# Mutating a nanobody against a FeoA-like protein

The target was the ferrous iron transporter FeoA-like domain-containing protein from Eubacteriales.

Target sequence: MYYAKDGQQYIVTQAPQVGILKSLGIVENAVIQKQLTYRMGGPVLLRIDSCEIAIGKDFAEKIMVRG

Starting nanobody, numbered sequentially: QVQLVESGGGPVEAGGSLRLSCAASGRDADKANMAWFRQAPGKEREFLSVLDWGYDITSIADSVKGRFTMSRDPAKITVYLQMNGLKPEDTAVYYCAALTGEPTGSLYGPEGYDDWGQGTQVTVSS

Backbone model:
């Protein structure tokens, strides 16, 4: 998802098996709204339901999505 | 077990600002997921924001995005909630919450956290 096009909705196809991502709803088949990737190796900003989530580059690169 | 102490609440006029602090201490306090919740009279606790110290992951509720910002002071194991543009509907008891170890459920609900502060009252007048 780090390199995915900004401003679009995606479905998560694969995510790291870590509790913090799961606890925030970033799991296989989750529907997310990618807002943007901050420049200079900054985080990815996305929305799930009524919450905004900022995810560092290392985790964001390991989250696979499809449009 | 993490001990949490909130401070910085009080009365404030609409449009004003407050900064809440939560000092964490105890075993593994530097490895806790830290969150802010609030509870208005007659309502359930509402998730506001969470910060994961280990993975650089944060979340904030849309209802307060743009007005509230969660941050930390790593030197003191303290988290903050900066509240700007306060409205009468922000009147509530504000709670700091912590979870050490691997989350096993949602961190958007109060059941996701093991340790809680006493709460600090914020009262916004019109």
């Amino acid at each position: 998802m780090y390199y995915a096009k900004d401003g679009q909705q995606y479905i998560v196809t694969q995510a790291p098996q870590v509790g913090i991502l799961k606890s925030l709803g970033i799991v296989e088949n989750a529907v997310i709204q990618k807002q943007l990737t901050y420049r200079m190796g900054g985080p990815v900003l996305l929305r799930i339901d009524s919450c905004e989530i900022a995810i560092g580059k290392d985790f964001a690169e390991k989250i696979m999505v499809r449009g | 077990q993490v001990q949490l102490v909130e401070s910085g609440g009080g009365p404030v006029e609409a449009g004003g600002s407050l900064r809440l602090s939560c000092a964490a201490s105890g075993r593994d306090a530097d490895k806790a997921n830290m969150a802010w919740f609030r509870q208005a009279p007659g309502k359930e606790r509402e998730f506001l924001s969470v910060l994961d110290w280990g993975y650089d992951i944060t979340s904030i509720a849309d209802s307060v995005k743009g007005r509230f910002t969660m941050s930390r002071d790593p030197a003191k194991i303290t988290v903050y909630l900066q509240m700007n543009g306060l409205k009468p509907e922000d009147t509530a008891v504000y709670y700091c919450a912590a979870l050490t170890g691997e989350p096993t459920g949602s961190l958007y609900g109060p059941e996701g956290y093991d340790d809680w502060g006493q709460g600090t009252q914020v009262t916004v007048s019109s």

All structures and binding effects here were computed, not measured.

## V50G/Y55F

With V50G/Y55F applied to CDR2, predicted binding went down. V50 had grazed target L24, whereas glycine made no lasting contact, and neither ring at position 55 steadily engaged the target. Binder S59 lost its contacts with target E52 and I53, although binder G105 gained a hydrogen bond to target S23. Removing the valine may have loosened CDR2.

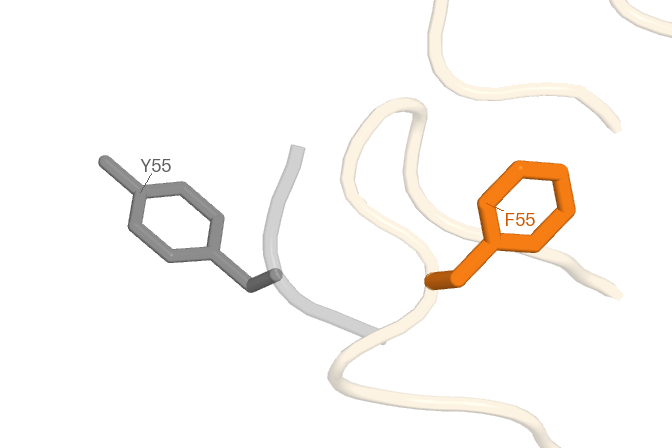
Y55F, with the old binder laid onto the new pose, the old side chain gray and the new orange; target residues, blue in other close-ups, are too distant to draw. Dashes in these pictures mark polar contacts in a single prediction; the text follows the consensus of the predictions, so the two can differ.

## I57V/Y108H

For I57V/Y108H, binding was expected to rise, and this variant became the parent sequence. In CDR2, the shorter V57 kept target I20 and F59 but gave up L21 and I55. In CDR3, H108 still lay against target L24 and C51, without tyrosine's hydrogen bond to the L24 backbone. These losses did not explain the gain, and neither mutation could be credited alone.

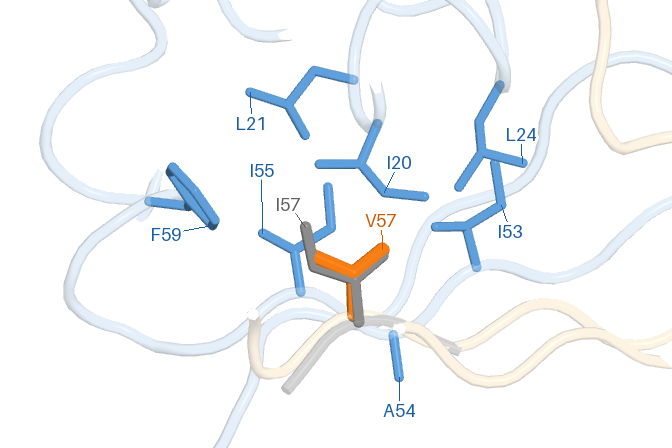
I57V among target I20, L21, I55 and F59.

## T58I/S106H

With T58I/S106H in place, the binder fell far short of the parent sequence in predicted binding. T58 had formed a backbone hydrogen bond with target A54, while S106 in CDR3 had only brushed target S23. The variant could not be placed reliably. A bulkier residue at 58 might have disturbed pairing with the target strand.

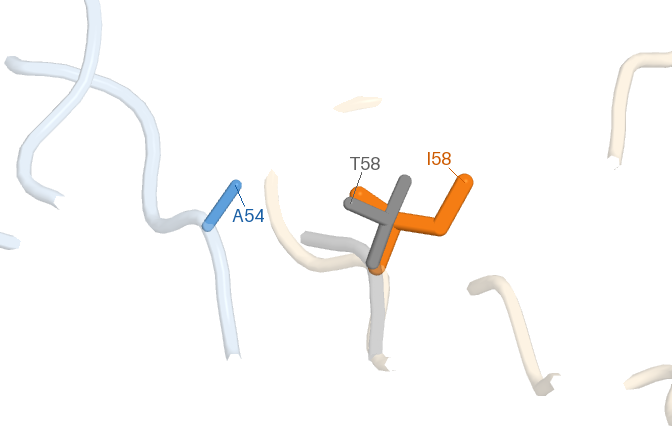
T58I beside target A54.

## S59N

S59N brought a large loss in predicted complex formation. The CDR2 serine had touched target L24 and hydrogen-bonded to the target E52 backbone, and no dependable pose emerged with asparagine. Both side chains can form hydrogen bonds, so the longer amide probably had unsuitable size or geometry this close to the strand.

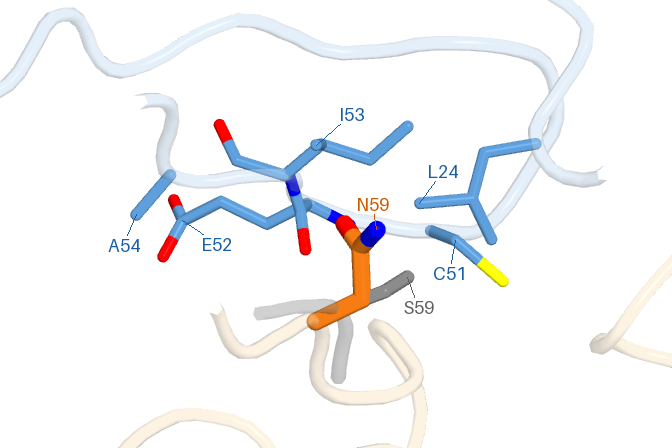
S59N laid onto the earlier design's pose, near target L24, E52 and I53.

## N33Q/S106P

N33Q/S106P made the nanobody bind worse in the prediction. In CDR1, the longer Q33 settled against target I20, which asparagine had only grazed, while P106 stayed as marginal to target S23 as serine had been. CDR2 gained hydrophobic contacts, but binder E102 lost its packing and hydrogen bond with target G19, possibly because proline reshaped CDR3.

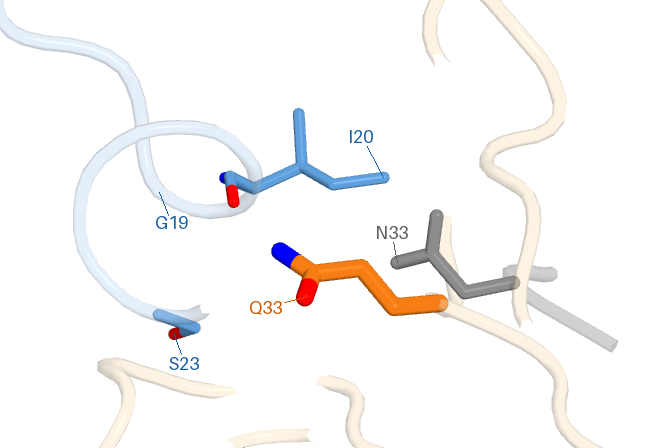
N33Q near target G19, I20 and S23.

## L107F

L107F was predicted to leave the binder less potent than the parent sequence. Phenylalanine kept leucine's packing and backbone hydrogen bond with target S23 and also reached target I20. Binder S59 regained target I53, but binder E102 again let go of target G19. Accommodating the ring may have shifted CDR3 along the target helix.

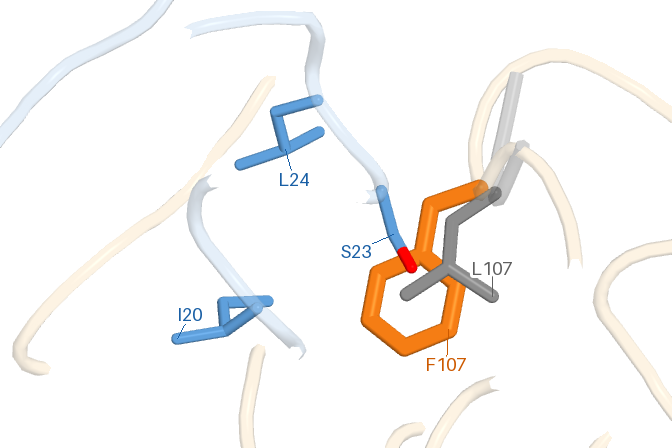
L107F with target I20, S23 and L24.

## P103S/S106L

When P103S/S106L was applied to CDR3, computed binding dropped. P103 had rested on target G19 and S23, whereas serine scarcely reached S23. L106 made fuller contact with target S23 than its predecessor, yet binder E102 lost its hold on target G19. Proline's rigidity may have helped seat this loop.

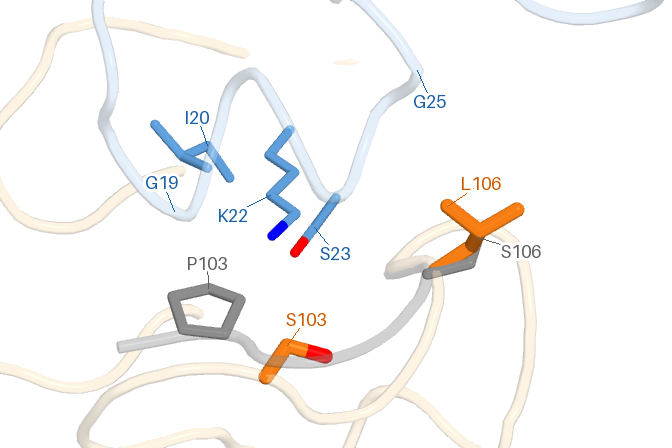
P103S/S106L near target G19, I20 and S23.

## H108V

For H108V, binding was expected to fall sharply. Histidine had spanned target L24 in the helix and C51 in the strand, and the valine variant had no trustworthy pose. A short, branched side chain probably could not bridge those surfaces as a ring had, despite being hydrophobic.

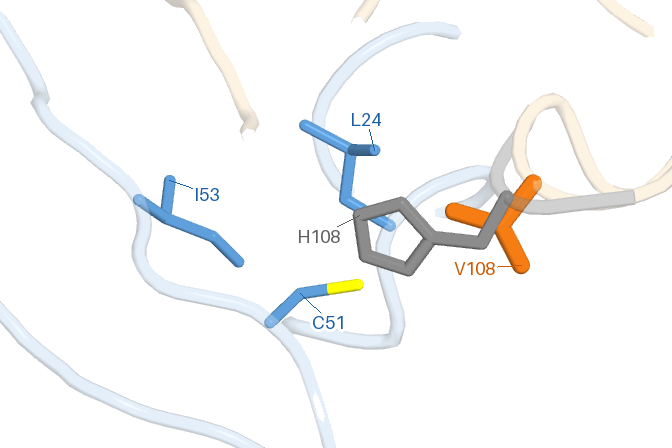
H108V with target L24, C51 and I53.

## G54E/H108W

Carrying G54E/H108W, the binder was predicted to greatly underperform the parent sequence. G54 in CDR2 had made no steady contact, H108 had sat against target L24 and C51, and the new contacts could not be determined. Tryptophan may have been too large, or replacing the flexible glycine may have strained CDR2.

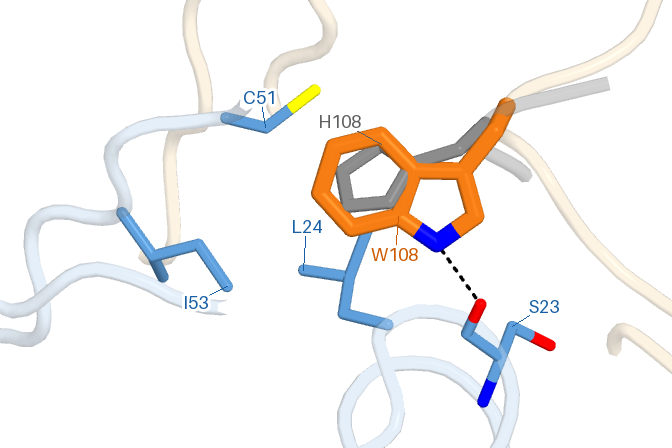
H108W near target S23, L24, C51 and I53.

## T58S

T58S gave a gain in predicted complex formation and joined I57V/Y108H in the parent sequence. Serine made the same backbone hydrogen bond to target A54 as threonine had. The benefit belonged to this mutation alone, but the contacts did not show why dropping a methyl group helped.

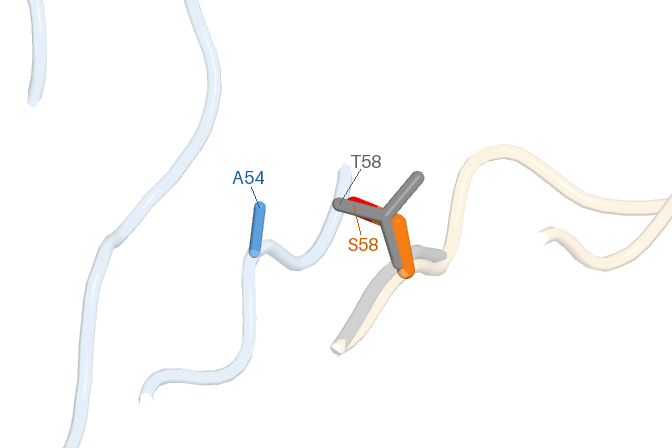
T58S beside target A54.

## N33G/D56N

N33G/D56N weakened modelled binding. Glycine gave up N33's light touch on target I20, while N56 in CDR2 kept the backbone hydrogen bond to target G56 and added packing there. CDR3 gained some helix contacts, but binder S59 and E102 stopped packing against target L24 and G19, respectively. The mixed changes offered no clear cause.

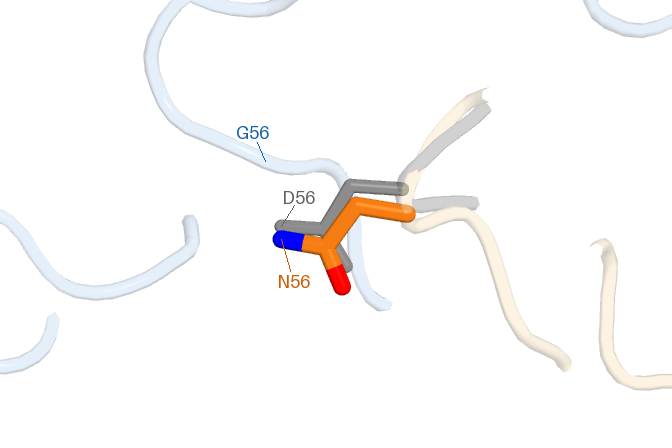
D56N beside target G56.

## S59T/P103K

S59T/P103K rendered the binder far less potent than the parent sequence, by prediction. S59 had contacted target L24 and E52, and P103 had lain on target G19 and S23. No convincing complex emerged afterward. Threonine's extra methyl may have crowded the strand, though losing the proline could also have contributed.

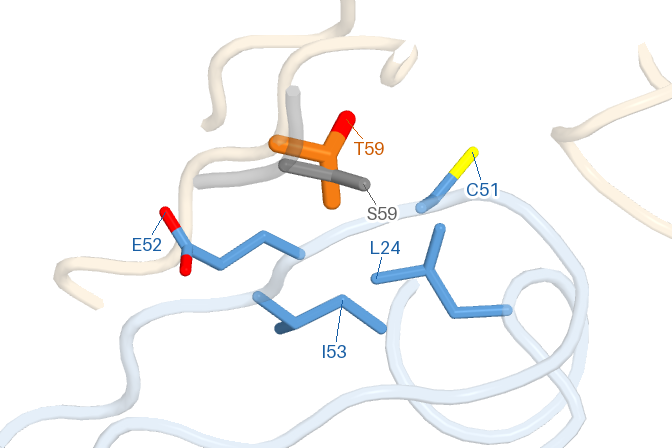
S59T near target L24, C51, E52 and I53.

## D52N/L107P

With D52N/L107P applied, predicted binding went down steeply. N52 in CDR2 lost aspartate's contact with target I20. P107 touched target S23 and L24 but lacked leucine's backbone hydrogen bond to S23, plausibly because proline has no amide hydrogen to donate. Binder E102 also detached from target G19, and new hydrophobic contacts elsewhere apparently did not compensate.

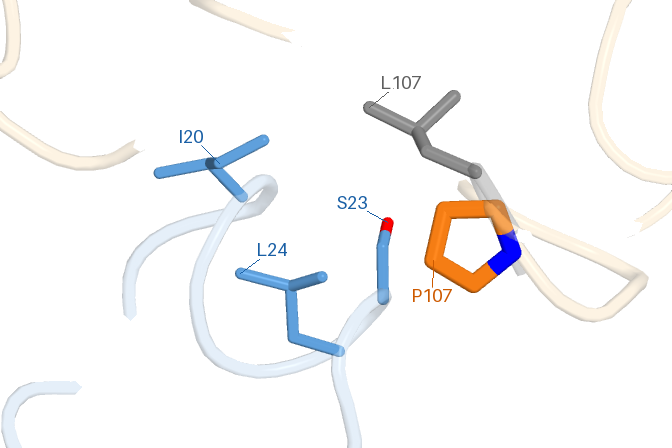
L107P with target I20, S23 and L24.

## S58F/H108D

For S58F/H108D, binding was expected to fall a long way. S58 had paired with the target A54 backbone, and H108 had nestled against target L24, C51 and I53. The variant's placement was unresolved. Burying a charge against that nonpolar patch would likely be costly, as might fitting a ring at 58.

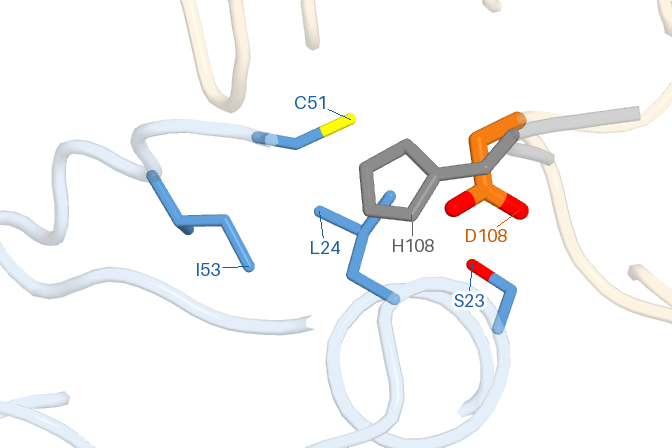
H108D laid onto the earlier design's pose, near target L24, C51 and I53.

## V57W/E102R

With V57W/E102R in place, the binder roughly matched the parent sequence in predicted binding, and the mutations were not kept. W57 retained target I20 and traded F59 for L24. R102 lost glutamate's contacts with target G19, while binder P103, G105 and L107 gained contacts along the helix. Gains and losses may have cancelled.

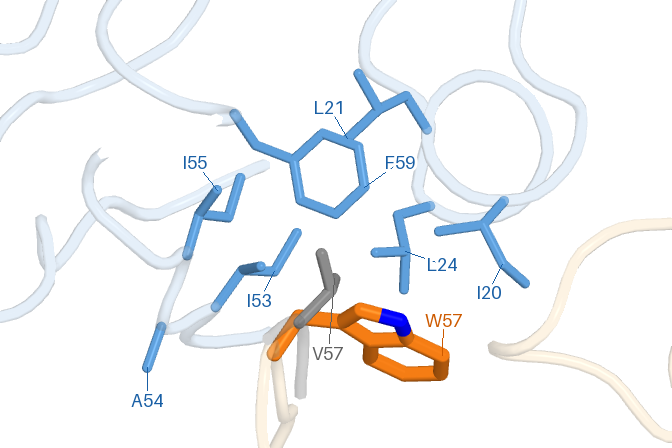
V57W among target I20, L24 and F59.

## S59D

S59D caused a large loss in computed complex formation. Where serine had met target L24 and the E52 backbone, aspartate yielded no reliable pose. Since neutral asparagine had also fared very poorly, size or shape seemed a likelier shared cause than charge.

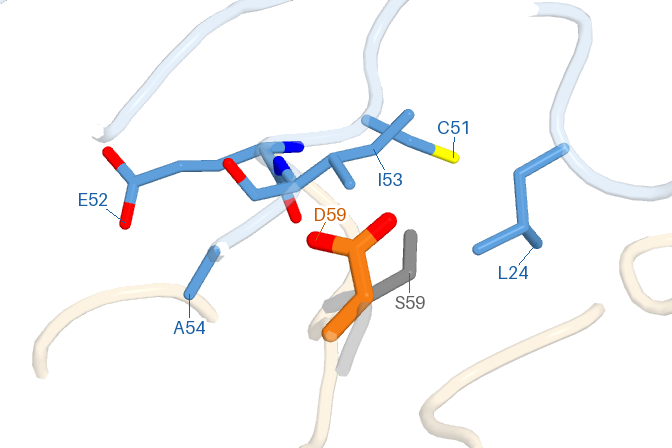
S59D laid onto the earlier design's pose, near target L24, E52 and I53.

## D52P/V57I

D52P/V57I made the nanobody bind better in the prediction, and both mutations were kept. Like their predecessors, P52 touched target I20, and the restored I57 touched target I20 and F59. Binder D62 added packing against target R47, as did binder P103 against target I20. Proline may have suited that hydrophobic neighbour better than a charged aspartate, but its effect was not isolated.

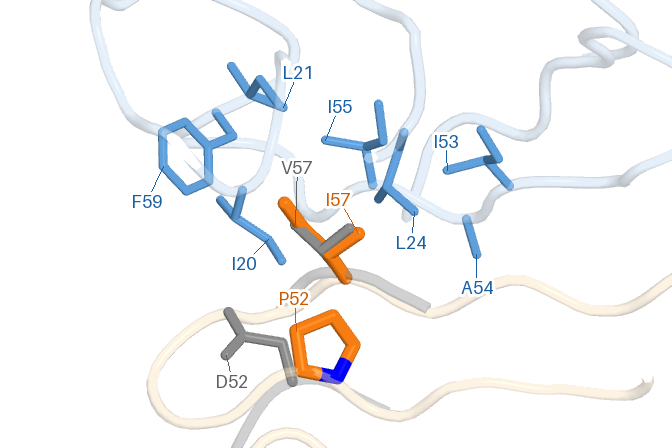
D52P/V57I near target I20, L21, I55 and F59.

## What this target wants from a binder

The best design differed from the start by D52P/T58S/Y108H. Its predicted binding was far better, with moderate confidence in the modelled interface.

Final sequence: QVQLVESGGGPVEAGGSLRLSCAASGRDADKANMAWFRQAPGKEREFLSVLPWGYDISSIADSVKGRFTMSRDPAKITVYLQMNGLKPEDTAVYYCAALTGEPTGSLHGPEGYDDWGQGTQVTVSS

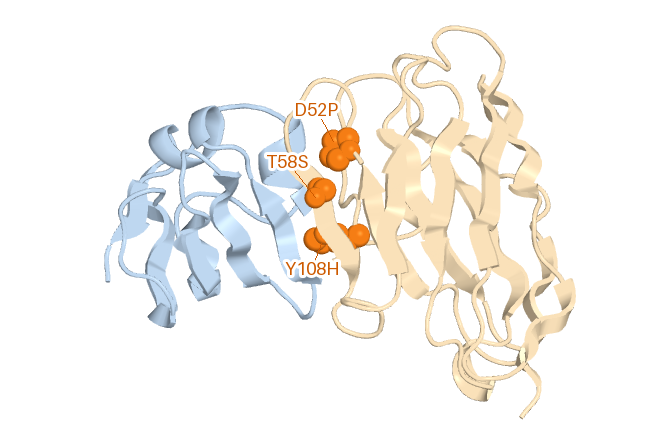
The final complex, with the target pale blue, the binder pale orange and side chains that differ from the start as orange spheres.

The predictions favored backbone pairing of binder D56, S58, I60 and D62 with target G56, A54, E52 and S50, respectively. Framework residues D62 and K65 added salt bridges to target R47 and E52. Small side chains suited this stretch: serine did best at binder 58, and every variant replacing S59 fared far worse, although S59 made no steady contact in the final model.

Around the target helix, the predictions favored nonpolar binder residues at 52 and 57 against target I20, and a modest ring such as histidine at 108 against target L24, C51 and I53. They also favored keeping binder P103 and L107, including the latter's backbone bond to target S23. Several weaker variants lost the contact between binder E102 and target G19, though one variant lost it at no net cost.

The clearest things to avoid, by prediction, were larger residues at binder 59, valine at 108 and phenylalanine at 107. Bulk at 58, proline at 107, and tryptophan or aspartate at 108 also looked unfavorable, but each was tested only alongside another mutation.